# Side-chain replacements in a minibinder against a macro domain-containing protein

The surface covered on this macro domain-containing protein had two parts: a helical stretch displaying tyrosines, leucines and lysines, and neighboring loops offering exposed backbone and further lysines and tyrosines. A 64-residue minibinder lay across it with two helices.

Target sequence: MIEERIKGDVFPYLMKKDNNFDAFVHGCNCFCTMGKGIAPLVKKHFYAAYEADLLTEKGDRSKLGDYTWAWFNEYKLEIINAYTQYDYRKAYGDTDINVSYHAIREVFRKLNKDYRGCRFAIPKIGAGLAGGDWELIEKIINEETPHLHITLFYLED

Starting binder sequence: MFTKEQLLEAAIEDFEDSVEQSIDDFKNALKAGKDPEEALEEFLEDLEAVKEDLENEVKHVLSM

Backbone model:
Amino acid sequence: MIEERIKGDVFPYLMKKDNNFDAFVHGCNCFCTMGKGIAPLVKKHFYAAYEADLLTEKGDRSKLGDYTWAWFNEYKLEIINAYTQYDYRKAYGDTDINVSYHAIREVFRKLNKDYRGCRFAIPKIGAGLAGGDWELIEKIINEETPHLHITLFYLED
Amino acid sequence: MFTKEQLLEAAIEDFEDSVEQSIDDFKNALKAGKDPEEALEEFLEDLEAVKEDLENEVKHVLSM
Repeated sequence: MIEERIKGDVFPYLMKKDNNFDAFVHGCNCFCTMGKGIAPLVKKHFYAAYEADLLTEKGDRSKLGDYTWAWFNEYKLEIINAYTQYDYRKAYGDTDINVSYHAIREVFRKLNKDYRGCRFAIPKIGAGLAGGDWELIEKIINEETPHLHITLFYLED
Repeated sequence: MFTKEQLLEAAIEDFEDSVEQSIDDFKNALKAGKDPEEALEEFLEDLEAVKEDLENEVKHVLSM
């Protein structure tokens, strides 16, 4: 569950040998693009995570609720690409949100099992550009992750 | 393993997609009644960030 909340940039907390984290999770689309939001920073600082995403099929909707990952031995850190939305694009005048709440539930249920007892750092996954309701997303994450120790990093109140 | 050529093509695709999204954000801001000078300033700042991301990515790929 989310046990701590830190206002600040997550990357300095991750990019040191004595960090307090085993994994960092960020939300991904299913089209292998890391061009907006937090994704360019993941690509910049953790390029192997972007390569792991590129190994998947572009536009494969079956990735929703699943994840890929890359291990960074320098930081003893897993970077997790969580497939929480299908497309990254919005048509002009489109008001639909891109995030899938079902995919968020599925991926965190898997992570709770696969990373039992691990310390996680997350941003506000599915909020912002993806258009999701963070209060609902946070509730879903807490329901699905009783075995994870999650710290939320956020920039704005 | 990806070749440098494959990674450069992926970088160009990400750049093209990011520019297209920035254009759409600018159009949507104008449709929503945002002050045109503010909307333009934000659009140009966004394009500068997209350009810097491409430059950093290409430099990284070429150094691999």

Every structure and binding outcome here came from computation rather than experiment. A script chose the replacements, making each variant from the best design so far, which I call the baseline.

## Variant 1: Asp17 to Asn

The model estimated that Asp17 to Asn, in the binder's first helix, diminished binding. Both side chains hydrogen-bonded to target Tyr88 and rested against it, but the backbone of binder Ser18 lost a hydrogen bond to target Lys36. That loss may have mattered, as the contacts at position 17 itself offered no explanation.

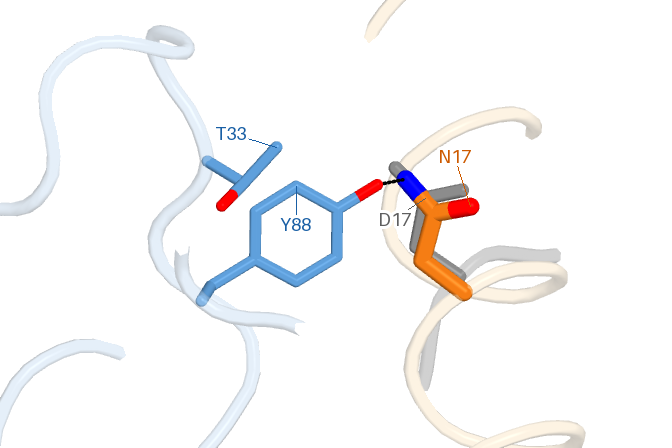
Asp17 to Asn beside target Thr33 and Tyr88, with the old side chain gray, the new one orange and target residues blue. In every panel, a dashed line is a polar contact in that particular model; the discussion ignores those that don't recur across predictions.

## Variant 2: Ala10 to Pro

Ala10 to Pro was predicted to make a far worse binder. The alanine had sat against target Leu54, whereas the variant could not be placed reliably on the target. Proline lacks the backbone NH needed for helical hydrogen bonding, so it plausibly distorted the first helix.

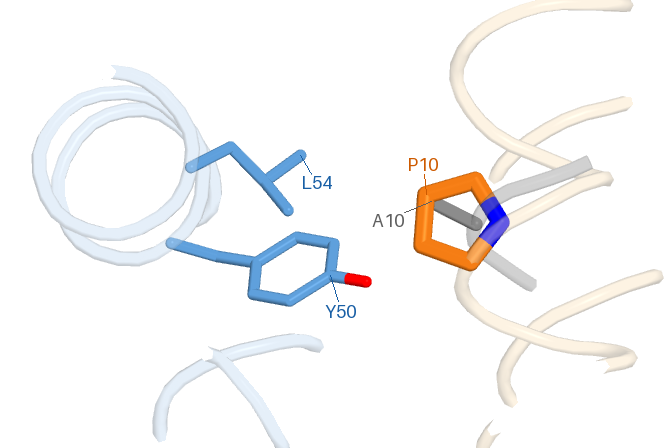
Ala10 to Pro beside target Tyr50 and Leu54.

## Variant 3: Glu13 to Tyr

The binder with Glu13 to Tyr was expected to bind less avidly than the baseline. This first-helix position traded a salt bridge with target Lys58 for packing against target Thr33. Binder Ser18 also lost its backbone hydrogen bond to target Lys36, and binder Met64 left target Tyr47. The ring apparently could not repay those losses.

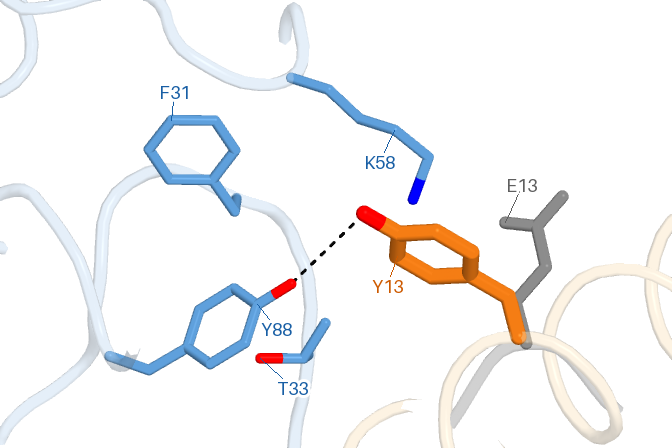
Glu13 to Tyr among target Phe31, Thr33, Lys58 and Tyr88.

## Variant 4: Ala11 to Trp and Lys31 to Tyr

With Ala11 to Trp and Lys31 to Tyr, both in the first helix, the modelled complex seemed much more loosely bound. Ala11 had grazed target Tyr50 and Lys31 had leaned on target Tyr92, but the variant had no dependable binding arrangement. Crowding by tryptophan is a reasonable guess, although neither replacement was tested alone.

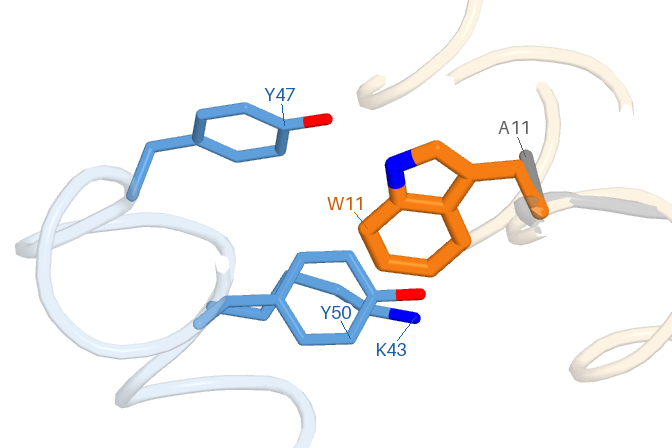
Ala11 to Trp, laid onto the earlier design's pose, near target Lys43, Tyr47 and Tyr50.

## Variant 5: Leu7 to Tyr

The model estimated that Leu7 to Tyr sharply diminished binding. The leucine, early in the first helix, had nestled against target Tyr47. With tyrosine, the binder's placement became too uncertain to read contacts from. A longer, rigid side chain with a polar tip may not have fitted there.

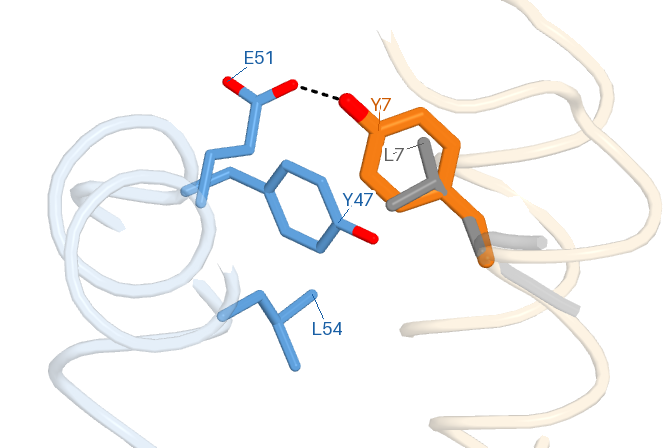
Leu7 to Tyr near target Tyr47, Glu51 and Leu54.

## Variant 6: Ala10 to Met

Ala10 to Met probably made a worse binder, according to the prediction. Methionine still touched target Leu54, and binder Glu20 gained a salt bridge with target Arg89, but binder Asp14 no longer packed against target Thr33. The extra bulk may have nudged the first helix out of position.

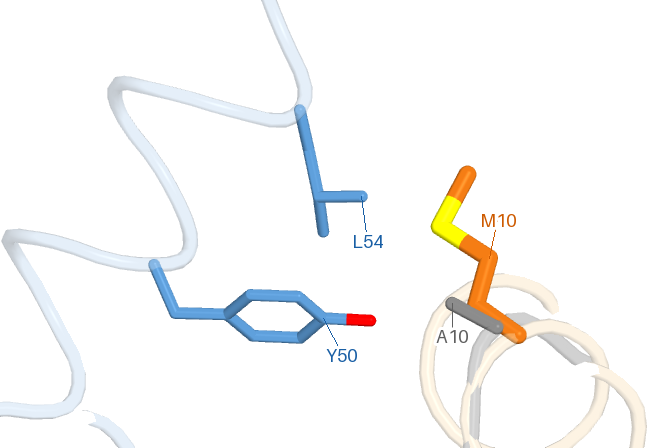
Ala10 to Met beside target Tyr50 and Leu54.

## Variant 7: Ala10 to Gly and Ala11 to Gly

The binder with Ala10 to Gly and Ala11 to Gly was expected to bind less avidly than the baseline. Position 10 lost its packing against target Leu54, both glycines merely brushed target Tyr50, and binder Ser18 lost its backbone hydrogen bond to target Lys36. Reduced packing and a floppier helix could both have contributed, with neither replacement isolated.

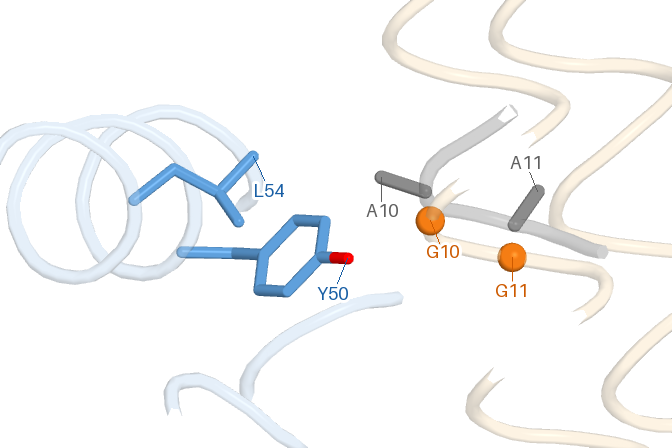
Ala10 to Gly and Ala11 to Gly near target Tyr50 and Leu54.

## Variant 8: Glu57 to His

With Glu57 to His, in the second helix, the modelled complex seemed more tightly bound. Glutamate had packed against target Lys43 and formed a salt bridge with it. Histidine hydrogen-bonded to target Lys43 and Tyr47 and packed against both, plus Tyr50, suggesting that a polar ring suited this tyrosine-rich patch.

Target Lys43 found a new salt bridge partner in binder Asp53, and binder Asp14 gained packing against target Tyr50. Binder Ser18 lost its backbone hydrogen bond to target Lys36, and binder Lys27 left target Tyr92. His57 was carried forward.

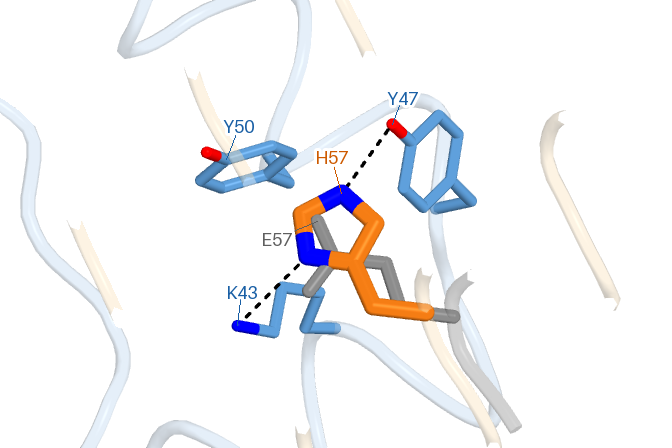
Glu57 to His among target Lys43, Tyr47 and Tyr50.

## Variant 9: Ser18 to Thr

The model estimated that Ser18 to Thr, midway along the first helix, boosted binding. Serine had hydrogen-bonded to the backbone of target Gly35, while threonine instead packed against target Gly35 and Lys36. Binder Asp25 also gained a salt bridge with that lysine. The added methyl group likely improved the fit against this loop, and Thr18 joined the baseline.

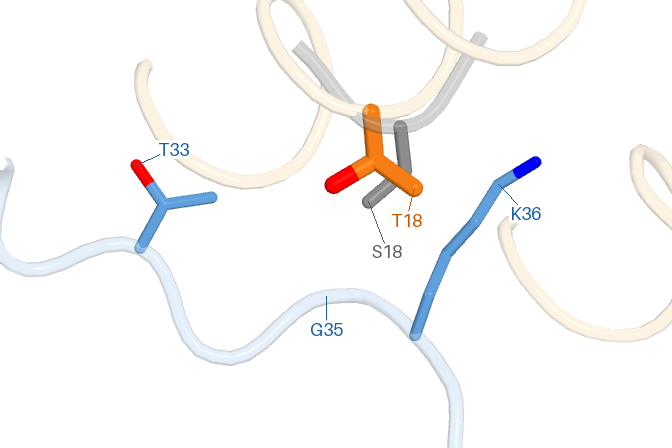
Ser18 to Thr beside target Thr33, Gly35 and Lys36.

## Variant 10: Asp24 to Ser

Asp24 to Ser was predicted to be a roughly neutral change. The first-helix aspartate had made no lasting target contact. Serine hydrogen-bonded to the backbone of target Lys90, and binder Lys31 settled against target Tyr92. These additions may have been worth little because they competed with water at the interface's edge. The baseline kept Asp24.

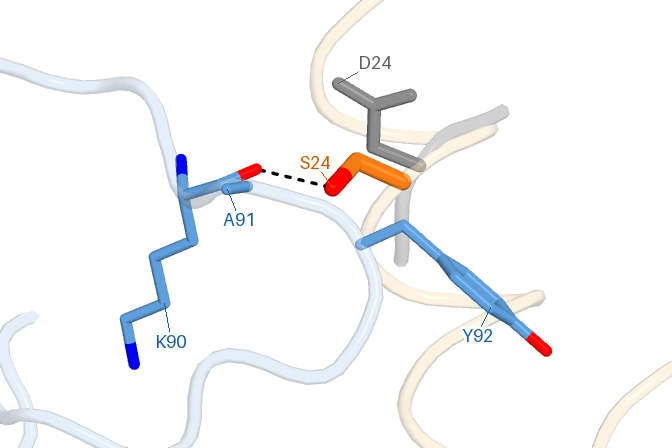
Asp24 to Ser near target Lys90, Ala91 and Tyr92.

## Variant 11: Asp17 to Asn and Ser22 to Thr

The binder with Asp17 to Asn and Ser22 to Thr was expected to bind more avidly than the baseline, and both first-helix replacements were carried forward. Asn17 kept the hydrogen bond and packing with target Tyr88, and Thr22 kept the hydrogen bond to target Lys36, so the contacts did not explain the gain.

Asn17 alone had fared worse, which makes it tempting to credit Thr22. However, the baseline had changed since then, and Thr22 was never tested separately.

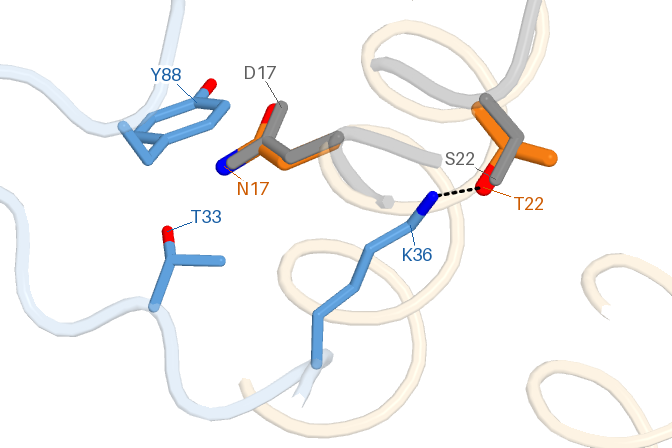
Asp17 to Asn and Ser22 to Thr near target Thr33, Lys36 and Tyr88.

## Variant 12: Leu54 to Phe

With Leu54 to Phe in the binder's second helix, the modelled complex seemed about as tightly bound as before. Neither side chain consistently reached the target, which probably explained why exchanging one hydrophobic residue for another mattered little. The baseline kept its leucine.

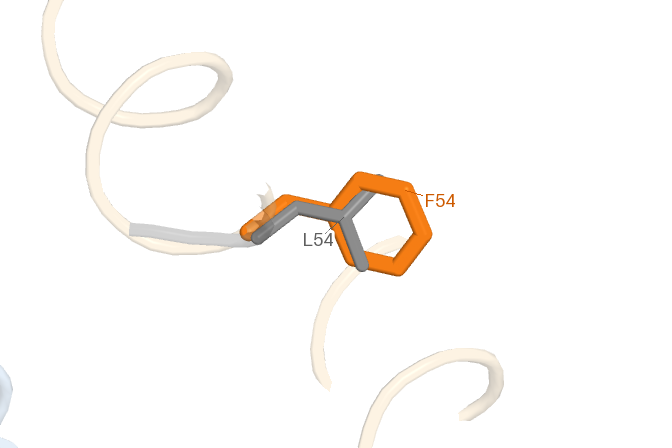
Binder Leu54 to Phe, with no target residue close enough to draw.

## Variant 13: Leu7 to Ile

The model estimated that Leu7 to Ile greatly diminished binding. Isoleucine still lay against target Tyr47, but binder His57 lost its hydrogen bond to target Lys43. Branching closer to the backbone may have disturbed the fit around the tyrosine that both binder residues touched, though the contacts hardly accounted for so large a drop.

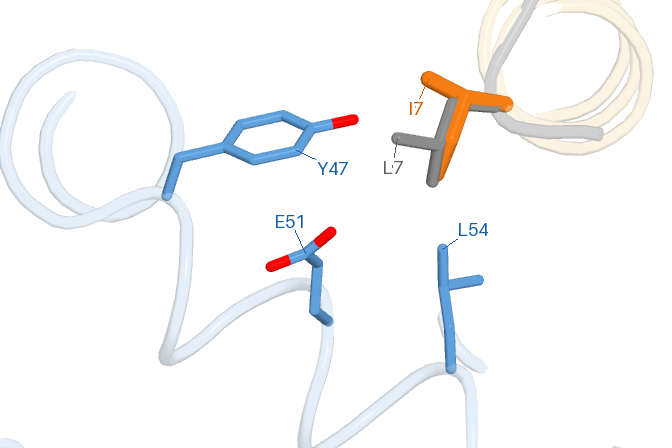
Leu7 to Ile near target Tyr47, Glu51 and Leu54.

## Variant 14: Asn28 to Glu

Asn28 to Glu, late in the first helix, came out of the calculation as probably neutral. Asparagine had only skimmed target Lys90, and glutamate made similarly faint contact with target Tyr92. The added charge found no salt bridge partner on the target, and the baseline stood.

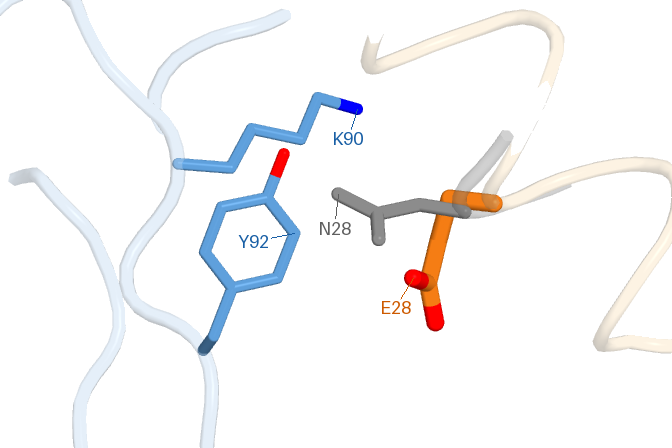
Asn28 to Glu near target Lys90 and Tyr92.

## Variant 15: His57 to Asp

The binder with His57 to Asp was expected to bind less avidly than the baseline. Aspartate packed against target Lys43 and formed a salt bridge with it, but gave up target Tyr47 and Tyr50. Binder Asp14 swapped its hydrogen bond from the backbone of target Met34 to target Tyr50, and binder Gln21 lost packing against target Lys36 and Tyr88. As with the original glutamate, pairing with the lysine seemed worth less than also engaging the tyrosines.

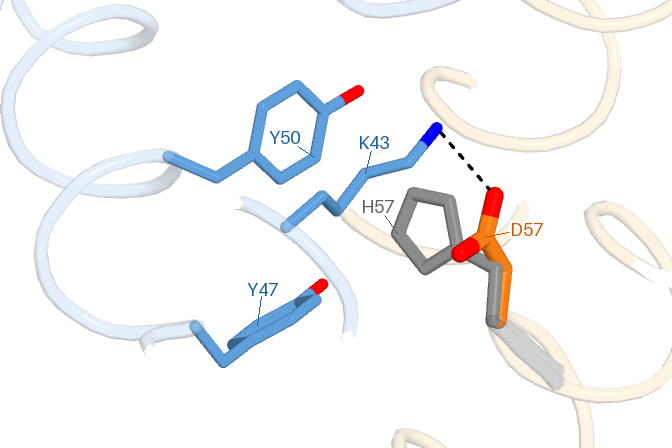
His57 to Asp among target Lys43, Tyr47 and Tyr50.

## Variant 16: Asp14 to Gln

With Asp14 to Gln, in the first helix, the modelled complex seemed more loosely bound. Glutamine preserved the packing against target Thr33 and Met34 and the hydrogen bond to the latter's backbone, but lost the salt bridge with target Lys43. Binder Asp53 also came away from target Pro40. The missing negative charge was the likeliest cause.

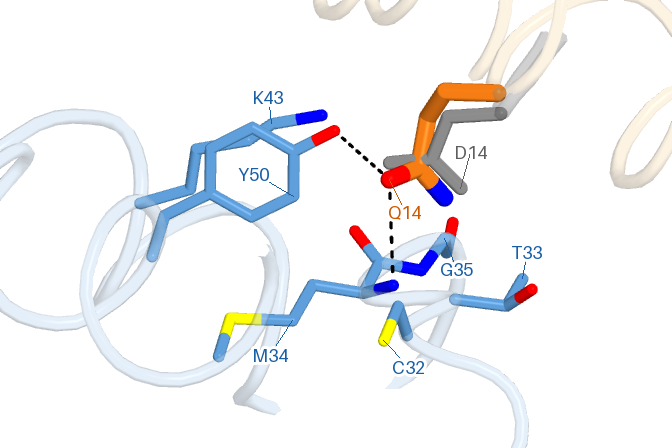
Asp14 to Gln among target Thr33, Met34, Lys43 and Tyr50.

## Variant 17: Asp53 to Leu

The model estimated that Asp53 to Leu, in the second helix, severely diminished binding. Aspartate had rested on target Pro40 and formed a salt bridge with target Lys43. Leucine packed against both, plus target Gly35, but could not pair with the lysine's charge. Covering that charge while removing one of its partners probably cost more than the packing returned.

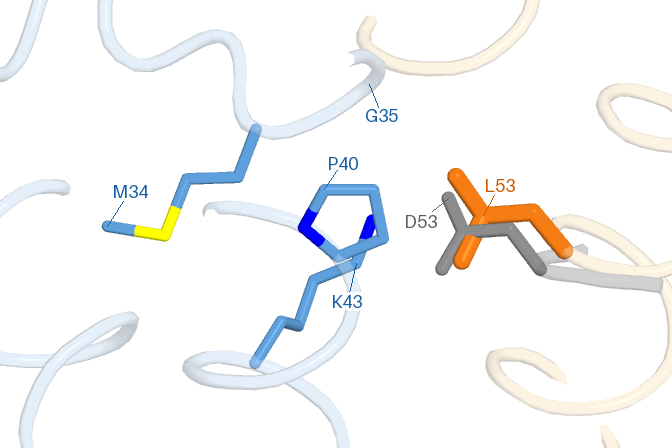
Asp53 to Leu among target Met34, Gly35, Pro40 and Lys43.

## The final design and what this target wants

The best design was variant 11, which combined Asp17 to Asn, Ser18 to Thr, Ser22 to Thr and Glu57 to His. Its predicted binding was far better than the starting design's, and its interface was modelled with confidence.

Final binder sequence: MFTKEQLLEAAIEDFENTVEQTIDDFKNALKAGKDPEEALEEFLEDLEAVKEDLENHVKHVLSM

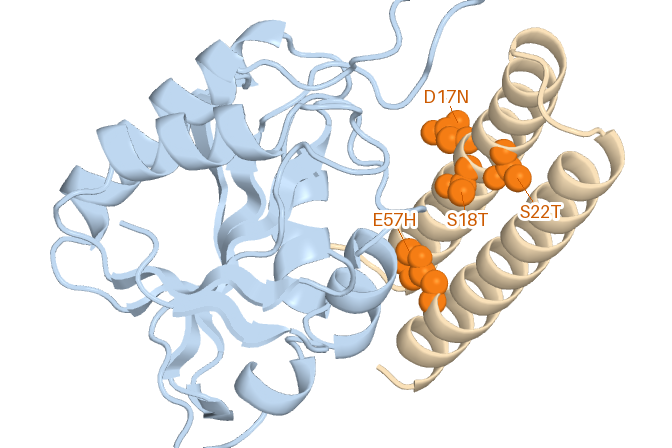
The whole final complex, with the target pale blue, the binder pale orange and side chains that differ from the start as orange spheres.

The predictions favored acids placed directly against the target's lysines. Binder Glu13 paired with target Lys58, and binder Asp14 and Asp53 with target Lys43, and each uncharged replacement tried at those positions did worse. At binder position 57, however, histidine beat both acids, apparently because it reached target Tyr47 and Tyr50 as well as the lysine.

Along the target's loops, the predictions favored compact polar side chains: binder Thr18 against target Gly35 and Lys36 and, as a pair, binder Asn17 at target Tyr88 with binder Thr22 at target Lys36. Binder Gln21, Asp25 and Asp46 also engaged that lysine.

On the target's helical patch, they favored keeping binder Leu7 against target Tyr47 and the small binder Ala10 against target Leu54, with binder Phe2, His60 and Met64 adding packing nearby. They argued against reshaping Leu7, adding bulk around Ala10, or putting proline or paired glycines into that part of the helix. The replacements at binder positions 24, 28 and 54, which began with little or no target contact, brought no clear predicted gain.